# A helical minibinder against a bacterial ABC transporter related protein

A surface that mixes hydrocarbon with charge poses a chemical problem: a partner must cover the nonpolar groups without leaving polar ones cut off from both water and hydrogen bonds. The site studied here, on a bacterial ABC transporter related protein, was of this kind, with leucines and tyrosines among the charged and polar residues of its helices and loops.

Target sequence, possibly one domain of the protein: MLLEVSNLSKEYIRSNRPFFAVRDVHLKMKAGDFAIIIGRSGSGKTTLLNLIGGLISPTGGHVSIDGCDIMSLKDRELSSFRNSYIGYIPQGHSILSNLSVFDNVRLPHYLQKRQGDVNKRALSLLEQVGIAHLANAYPQHLSGGELRRVTIARALMNKPKLLLADEPTNDLDAQTTYEVMQLFSDIANEGTAVLLVTHDLSTIHYGKHVYQMDNGKLKSHNT

Starting minibinder, 63 residues long: MSEIQEALQKLVDLLYQNPGDREEVKDALKEFKKLVEEHPEESKIYKKILKALEEQFDELENQ

Predicted complex (target, then binder):
């Protein structure tokens, strides 16, 4: 089992009252699985991804990735683990506009390694996502769909075992949404586990497993 | 060297999660800048990244 989430919870205190952004969540994924979590804004989807990605600490429960309980890692070890094992496609401000496409894609390598065959890898990924011709361009010259392809290539740079995507087709037209979802399907078919959160019900048929998140709880979506 | 990498990782994580906490981003940027300046022999790529981050942060400040 590549991903095992057990009894995962995240509580915040808000005006002296507890608020569970994530409540007692269970989730398992094998290598090459493609799981889609649907839910409304505020249902806990982004918080769940950030917990699984080790970007925030849970109030309770466990996350195991490739047999490693990430809660047992010290901060430096956790950062190194994230950089090596997890590709993350966040919502919002994810591209450094004053770096070229090529520089953005290579960024995860610089966080952990200084040298290597990084250039060949990055160009191969840009070809895989269909924008190799834009390697020297800057983000301000790219369409929303092209920017999304950059973030996918960047997330794959260090050959992660788990790819986390937060609303990756938001604000894209139907054809571009189709193309981006097909890229995720191809990535999963090559052996990477893909966990994608979205509110767009038109995309759920790409997922091998579909879940619904509501008020911090996760359940199967009519499977 | 690992200190530079850790500081950059923290900064990138903050920028990816929620830029609404701009004071934490600002503090992390100061720490990364300090480390880049203290390690000039390893700093060519980190200086390029620092400049890009400073410009991105200035854009967020001027929204």
């Amino acid at each position: 089992m590549l991903l095992e989430v057990s009894n995962l919870s995240k509580e915040y205190i808000r005006s002296n009252r507890p608020f569970f952004a994530v409540r007692d969540v269970h989730l398992k994924m094998k290598a090459g699985d493609f799981a889609i979590i649907i839910g409304r804004s505020g249902s806990g989807k982004t918080t769940l991804l950030n917990l699984i990605g080790g970007l925030i600490s849970p109030t309770g429960g466990h996350v195991s990735i490739d047999g490693c309980d990430i809660m047992s890692l010290k901060d430096r070890e956790l950062s190194s683990f994230r950089n090596s094992y997890i590709g993350y496609i966040p919502q919002g401000h994810s591209i450094l506009s004053n770096l070229s496409v090529f520089d953005n894609v290579r960024l995860p390598h610089y966080l952990q390694k200084r040298q290597g065959d990084v250039n060949k890898r990055a160009l191969s990924l840009l070809e895989q996502v269909g924008i190799a011709h834009l390697a020297n361009a800057y983000p301000q010259h790219l369409s929303g769909g092209e920017l999304r392809r950059v973030t996918i290539a960047r997330a794959l740079m260090n050959k992660p075992k788990l790819l986390l995507a937060d609303e990756p087709t938001n604000d894209l037209d139907a054809q571009t949404t189709y193309e981006v979802m097909q890229l995720f399907s191809d990535i999963a078919n090559e052996g990477t586990a893909v966990l994608l959160v979205t509110h767009d019900l038109s995309t759920i048929h790409y997922g091998k497993h579909v879940y619904q998140m509501d008020n911090g709880k996760l359940k199967s979506h009519n499977t | 060297m690992s200190e530079i990498q850790e500081a950059l990782q923290k900064l990138v994580d903050l920028l990816y999660q929620n830029p609404g906490d701009r004071e934490e981003v600002k503090d992390a940027l100061k720490e990364f800048k300090k480390l880049v300046e203290e390690h000039p022999e390893e700093s060519k790529i980190y200086k390029k990244i620092l400049k890009a981050l400073e410009e991105q942060f200035d854009e967020l400040e001027n929204q």

The binder met the target mainly through its first and third helices. Each variant carried one substitution, made in the running best and compared with it. All structures and binding effects were computed predictions, and experiments might show something different.

## The amino-terminal edge

The first variant examined E6Y, in the binder's first helix, and predicted binding was enhanced. The glutamate had formed a salt bridge with target R76. The tyrosine gave up that pairing, lay against target D75, R76 and S79, and hydrogen-bonded to D75, while binder M1 gained contact with target S79. The broader contact may have helped, as may the removal of a negative charge near the acidic D75. E6Y was carried forward.

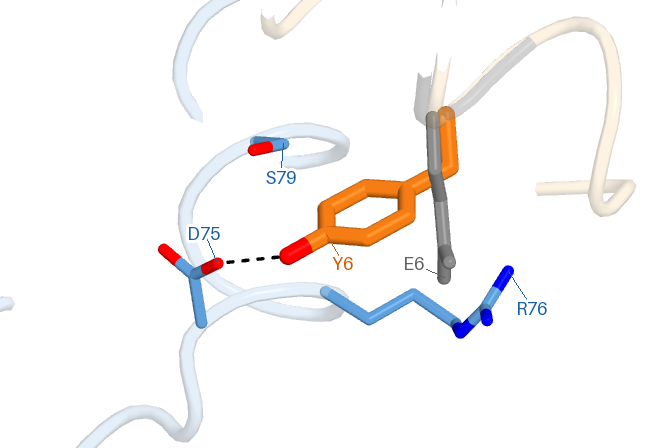
E6Y beside target D75, R76 and S79, with the old side chain in gray, the new one in orange and target residues in blue. Each close-up shows one of several predicted models, with close polar atoms joined by dashes; the text counts only contacts that most of the models share.

The predicted effect of M1S, at the binder's amino terminus, was neutral. Methionine had rested against target S79 and S80, with its backbone hydrogen-bonded to target R76. Serine made no lasting contact, and a hydrogen bond from binder Y16 to target R154 also disappeared. Chain ends are often mobile, which may be why these terminal contacts counted for little. The running best kept M1.

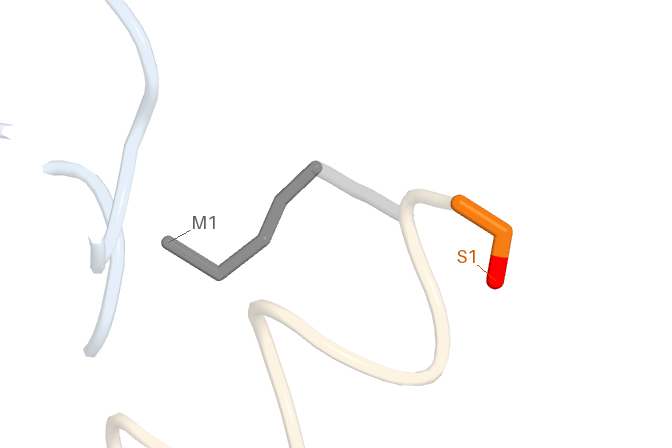
M1S, with the old binder laid onto the new pose and no target residue near enough to draw.

## The third helix opposite target L99, L107 and Y110

With I49Y, in the third helix, the binder was predicted to outperform the running best. Isoleucine had touched target L107 and Y110. Tyrosine kept both, reached target L99, and hydrogen-bonded to the target backbone at D103 and L107. Its ring could therefore cover nonpolar surface while its hydroxyl found polar partners, a plausible source of the gain.

Elsewhere, binder Q5, V12 and L15 gained contact with target Q112, L107 and S94, respectively, while binder A52 left target N98 and binder Q56 lost its bond to the backbone of target I95. I49Y was carried forward.

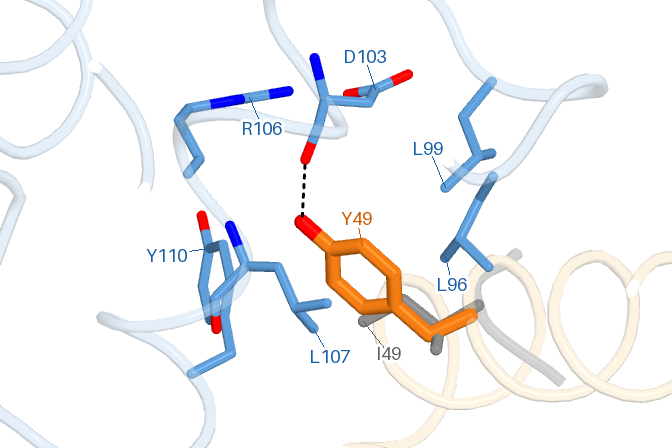
I49Y among target L96, L99, D103, R106, L107 and Y110.

The Y49S variant was predicted to bind far worse. Serine only grazed target L99 and L107, and lost both the contact with target Y110 and the backbone hydrogen bonds. Among other shifts, binder V12 parted from target L107 and L111. A hydroxyl on so short a side chain apparently could not stand in for one held out on a ring. Y49 stayed.

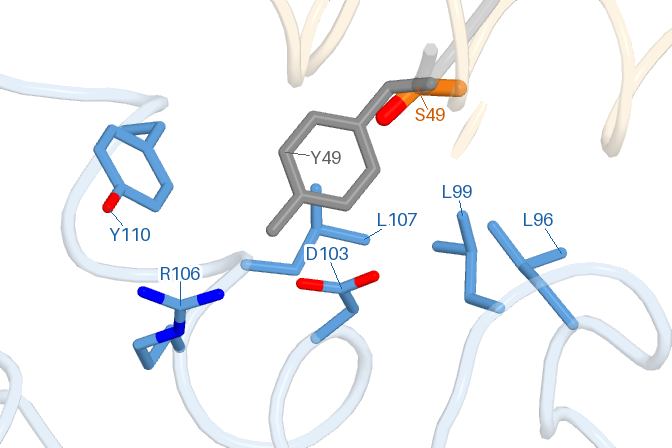
Y49S, shown with target L99, D103, L107, Y110 and their neighbors.

## Across the two-helix face

Next came Q17F, late in the first helix, which left predicted binding essentially unaffected. Glutamine had only brushed target L55, whereas phenylalanine lay against target L55, Y88 and P90. However, binder V12, D13 and L15 lost their respective contacts with target L111, L55 and S94, so the local gain may have been offset along the helix. The substitution was not kept.

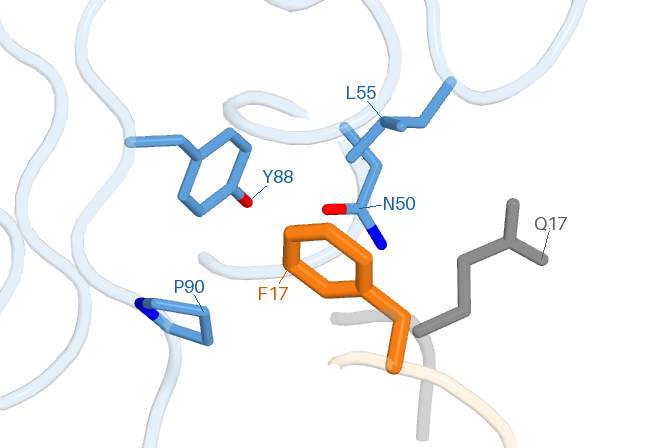
Q17F with target N50, L55, Y88 and P90.

The computed effect of Q9S, midway along the first helix, was an improvement on the running best. Glutamine had leaned on target L111, while serine hydrogen-bonded to target N83. The neighboring binder L8 gained contact with target L107 and Y110, although the backbone of binder S2 lost a bond to target R76. The smaller residue may have let the helix settle against the nonpolar surface while supplying a polar link of its own. Q9S was carried forward.

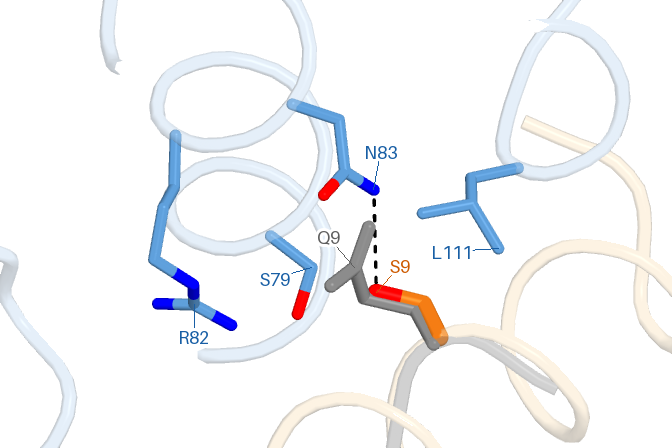
Q9S with target S79, R82, N83 and L111.

Carrying Y49A in its third helix, the binder was predicted to underperform the running best by a wide margin. Alanine retained only a marginal contact with target L107 and none of the tyrosine's hydrogen bonds. Binder L8 and V12 also lost hold of L107. As with serine, shortening this side chain disturbed the first helix's contacts too, suggesting that the tyrosine helped seat both helices. Y49 was retained.

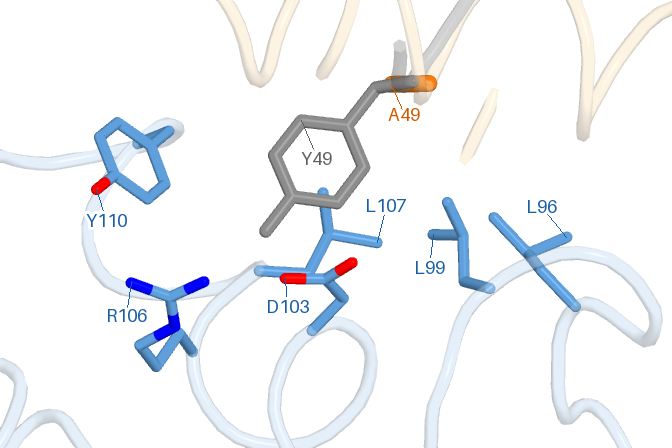
Y49A among target L96, L99, D103, R106, L107 and Y110.

## The ends of the helices

The P19Q variant, altered in the loop after the first helix, was expected to bind about equally well. Neither proline nor glutamine engaged the target in a sustained way. A hydrogen bond from binder Y46 to the backbone of target Y110 was lost without evident cost, and P19 stayed.

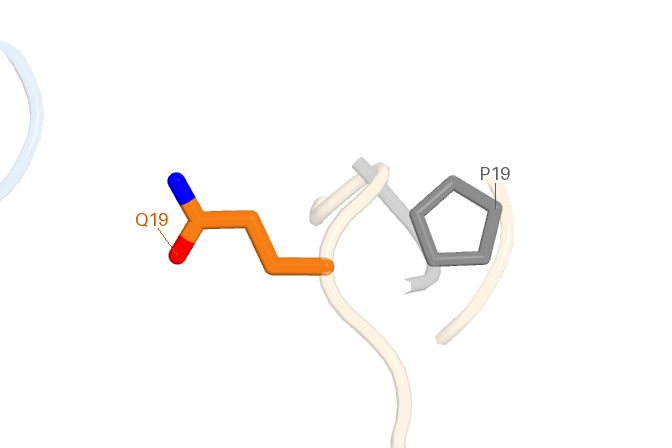
P19Q, with no target residue close enough to be shown.

Q5E was examined near the start of the first helix, and modelled binding was little changed. Both side chains touched target L111, but glutamate moved the neighboring contact and backbone hydrogen bond from target Q112 to K113. Binder E3 also gained a salt bridge with target R76. One set of polar contacts seemed to have replaced another of similar worth, and Q5 was retained.

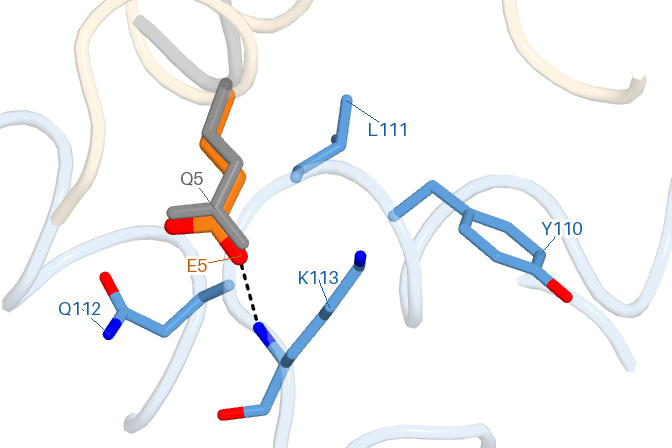
Q5E beside target Y110, L111, Q112 and K113.

Judged against the running best, the predicted effect of L60Y, near the end of the third helix, was neutral. Leucine had made no persistent contact, and tyrosine merely skimmed target S94. The position probably lay too far out for a ring to bury useful surface, and L60 stayed.

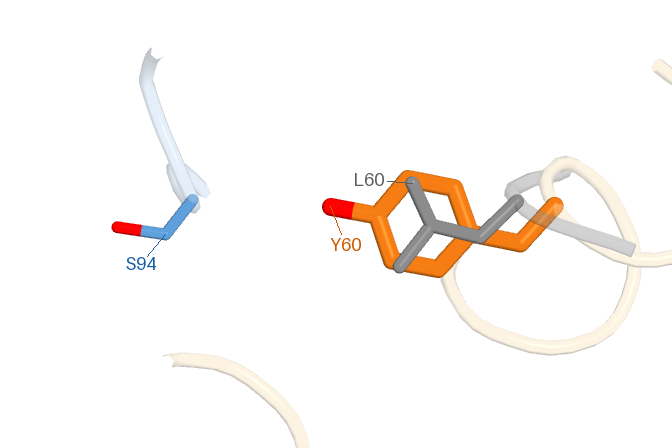
L60Y with target S94.

With Y6Q, back in the first helix, the binder was computed to perform like the running best. Glutamine kept contact with target R76 but not with target D75 or S79. This suggested that the earlier benefit of E6Y owed more to removing the glutamate than to adding a ring, although the binder had changed elsewhere in the meantime. Y6 remained in place.

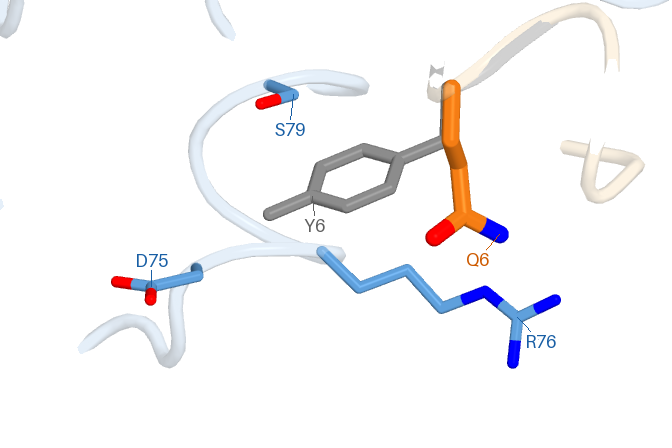
Y6Q beside target D75, R76 and S79.

## The third helix along target S94 to D103

The A52E variant, altered in the third helix, was predicted to bind worse. Alanine had sat against target L96 and L99. Glutamate kept those contacts and added a hydrogen bond to target N98, but binder Q56 lost its bonds to the side chain and backbone of target S97. Placing a larger, charged group beside the leucines may have cost more than the new bond returned. The substitution was dropped.

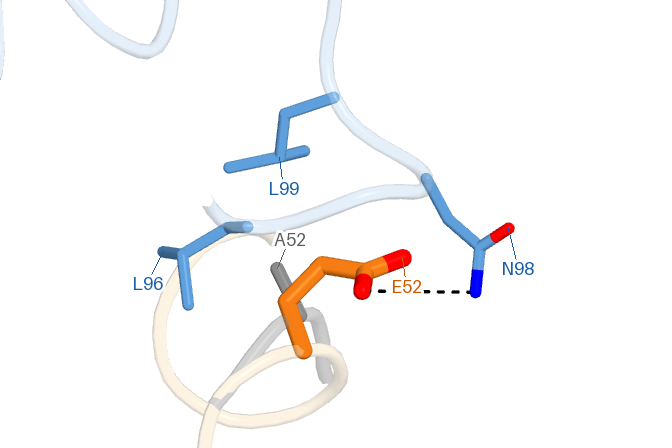
A52E with target L96, N98 and L99.

A52L was examined at the same position, and predicted binding was diminished. Leucine touched target L99 but no longer L96. Some contacts formed elsewhere, yet binder L8 lost target L107 and Y110, and binder D13 lost target L55. Since a charged and a nonpolar replacement both fared worse, size was the likeliest common cause: alanine probably allowed a close approach to the target loop. A52 was retained.

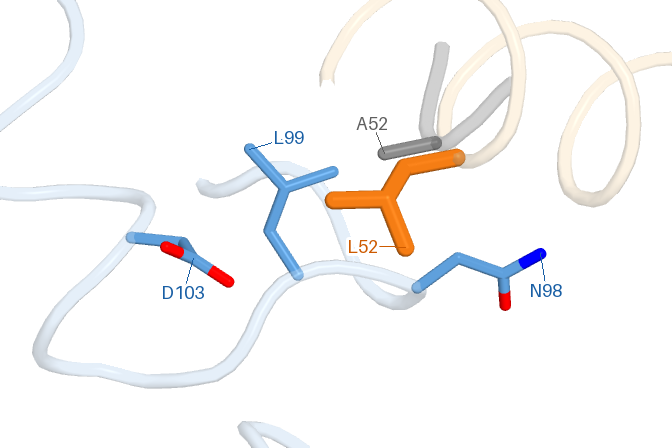
A52L with target N98, L99 and D103, the old binder laid onto the new pose.

The modelled effect of K48Q, one helical turn earlier, was neutral. Lysine had formed a salt bridge with target D103 but also lay near the positive charge of target R106. Glutamine hydrogen-bonded to D103 and preserved the contact with target L99. An attraction and a repulsion were removed together and may have cancelled. K48 stayed.

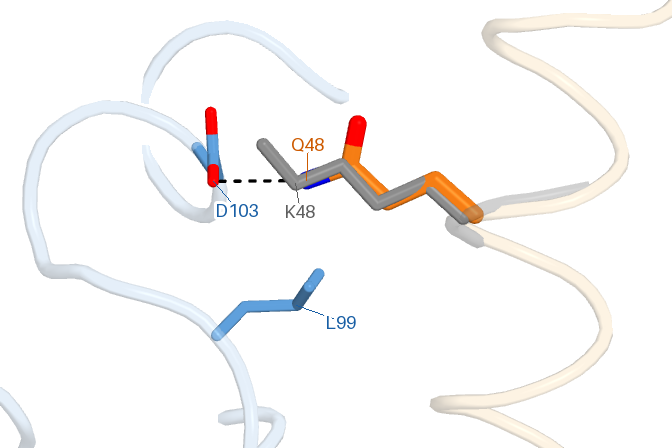
K48Q beside target L99 and D103.

With the charge reversal E55R, farther along the third helix, the binder was predicted to match the running best. Arginine remained against target N98 without the glutamate's hydrogen bond, and binder E3 gained a salt bridge with target R76. Neither the lost bond nor the sign of the charge appeared decisive, and E55 was kept.

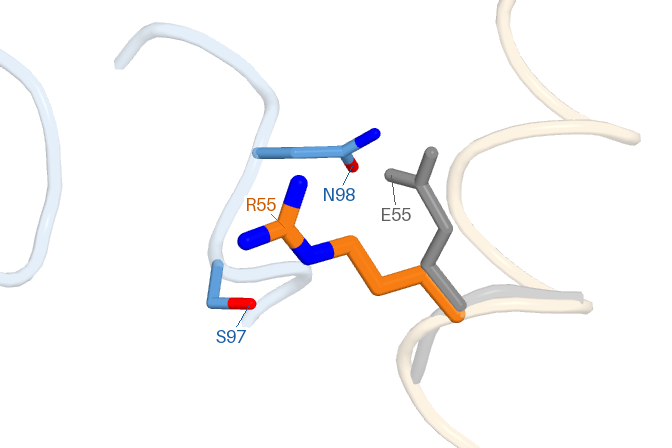
E55R with target S97 and N98.

The Q56F variant, at the adjacent position, was expected to bind about as well as the running best. Glutamine had touched target L96 and hydrogen-bonded to the side chain and backbone of target S97. Phenylalanine instead covered target S94 and L96, while binder Y16 lost its contact with S94 and its bond to target R154. Added surface contact may have balanced the lost polar interactions. Q56 remained.

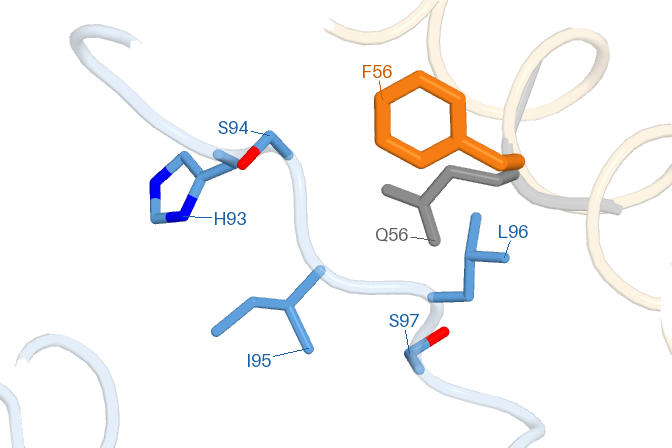
Q56F along target H93, S94, I95, L96 and S97.

## The amino terminus and the target helix bearing S79

M1K was examined at the binder's first residue and left predicted binding about the same. Methionine had lain along target R76, S79 and S80, whereas lysine hydrogen-bonded to S79 and to the backbone of target L111. Binder S9 gained contacts with those same residues, while binder Y6 lost target D75 and binder Y46 lost its bond to target Y110. Like serine before it, lysine suggested a tolerant terminus, and it was not adopted.

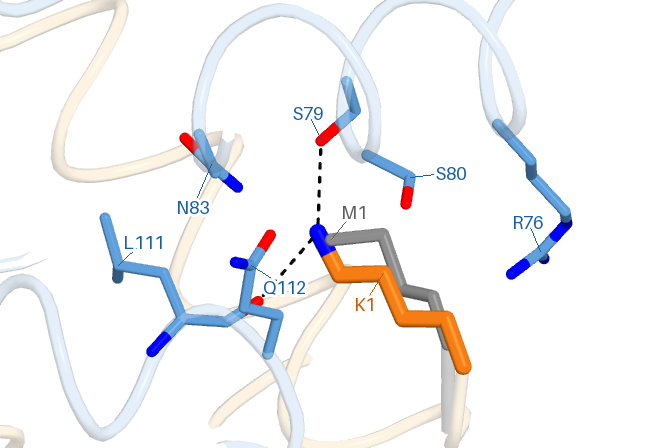
M1K with target R76, S79, S80, N83, L111 and Q112.

## The interface as a whole

The best design combined E6Y, I49Y and Q9S. It was predicted to bind far better than the starting minibinder, and its interface was modelled with confidence.

Final sequence: MSEIQYALSKLVDLLYQNPGDREEVKDALKEFKKLVEEHPEESKIYKKYLKALEEQFDELENQ

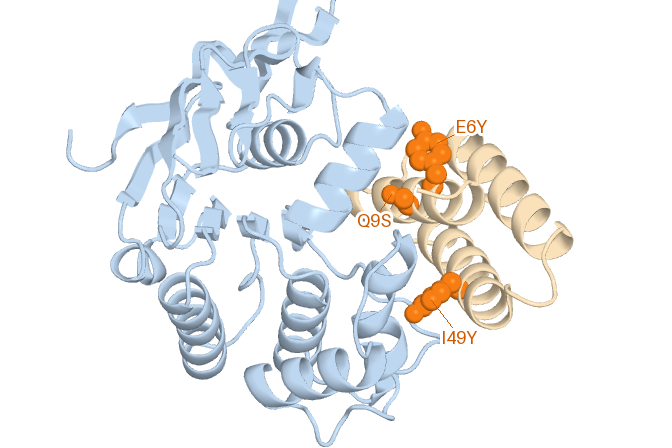
The final complex, with the target in pale blue, the binder in pale orange and the side chains changed by E6Y, Q9S and I49Y as orange spheres.

The predictions most clearly favored tyrosine at binder position 49, where it covered target L99, L107 and Y110 and bonded to the target backbone. Around it, binder L8, V12, I45 and L53 supplied further nonpolar contact, binder D13 paired with target R82, and binder Y16 lay against target Y88, P90, S94 and R154. Those supporting positions were never substituted, so their importance was inferred from the structures alone.

Small residues were favored at two binder positions: serine over glutamine at 9, within reach of target N83, and alanine at 52, against target L96 and L99. Position 6 appeared to suit an uncharged side chain, either tyrosine or glutamine. The substitutions tried at binder positions 1, 5, 17, 19, 48, 55, 56 and 60 made little predicted difference, even when they added an aromatic ring. What the predictions argued against was a glutamate at 6, a bulkier residue at 52 and, above all, a short side chain at 49.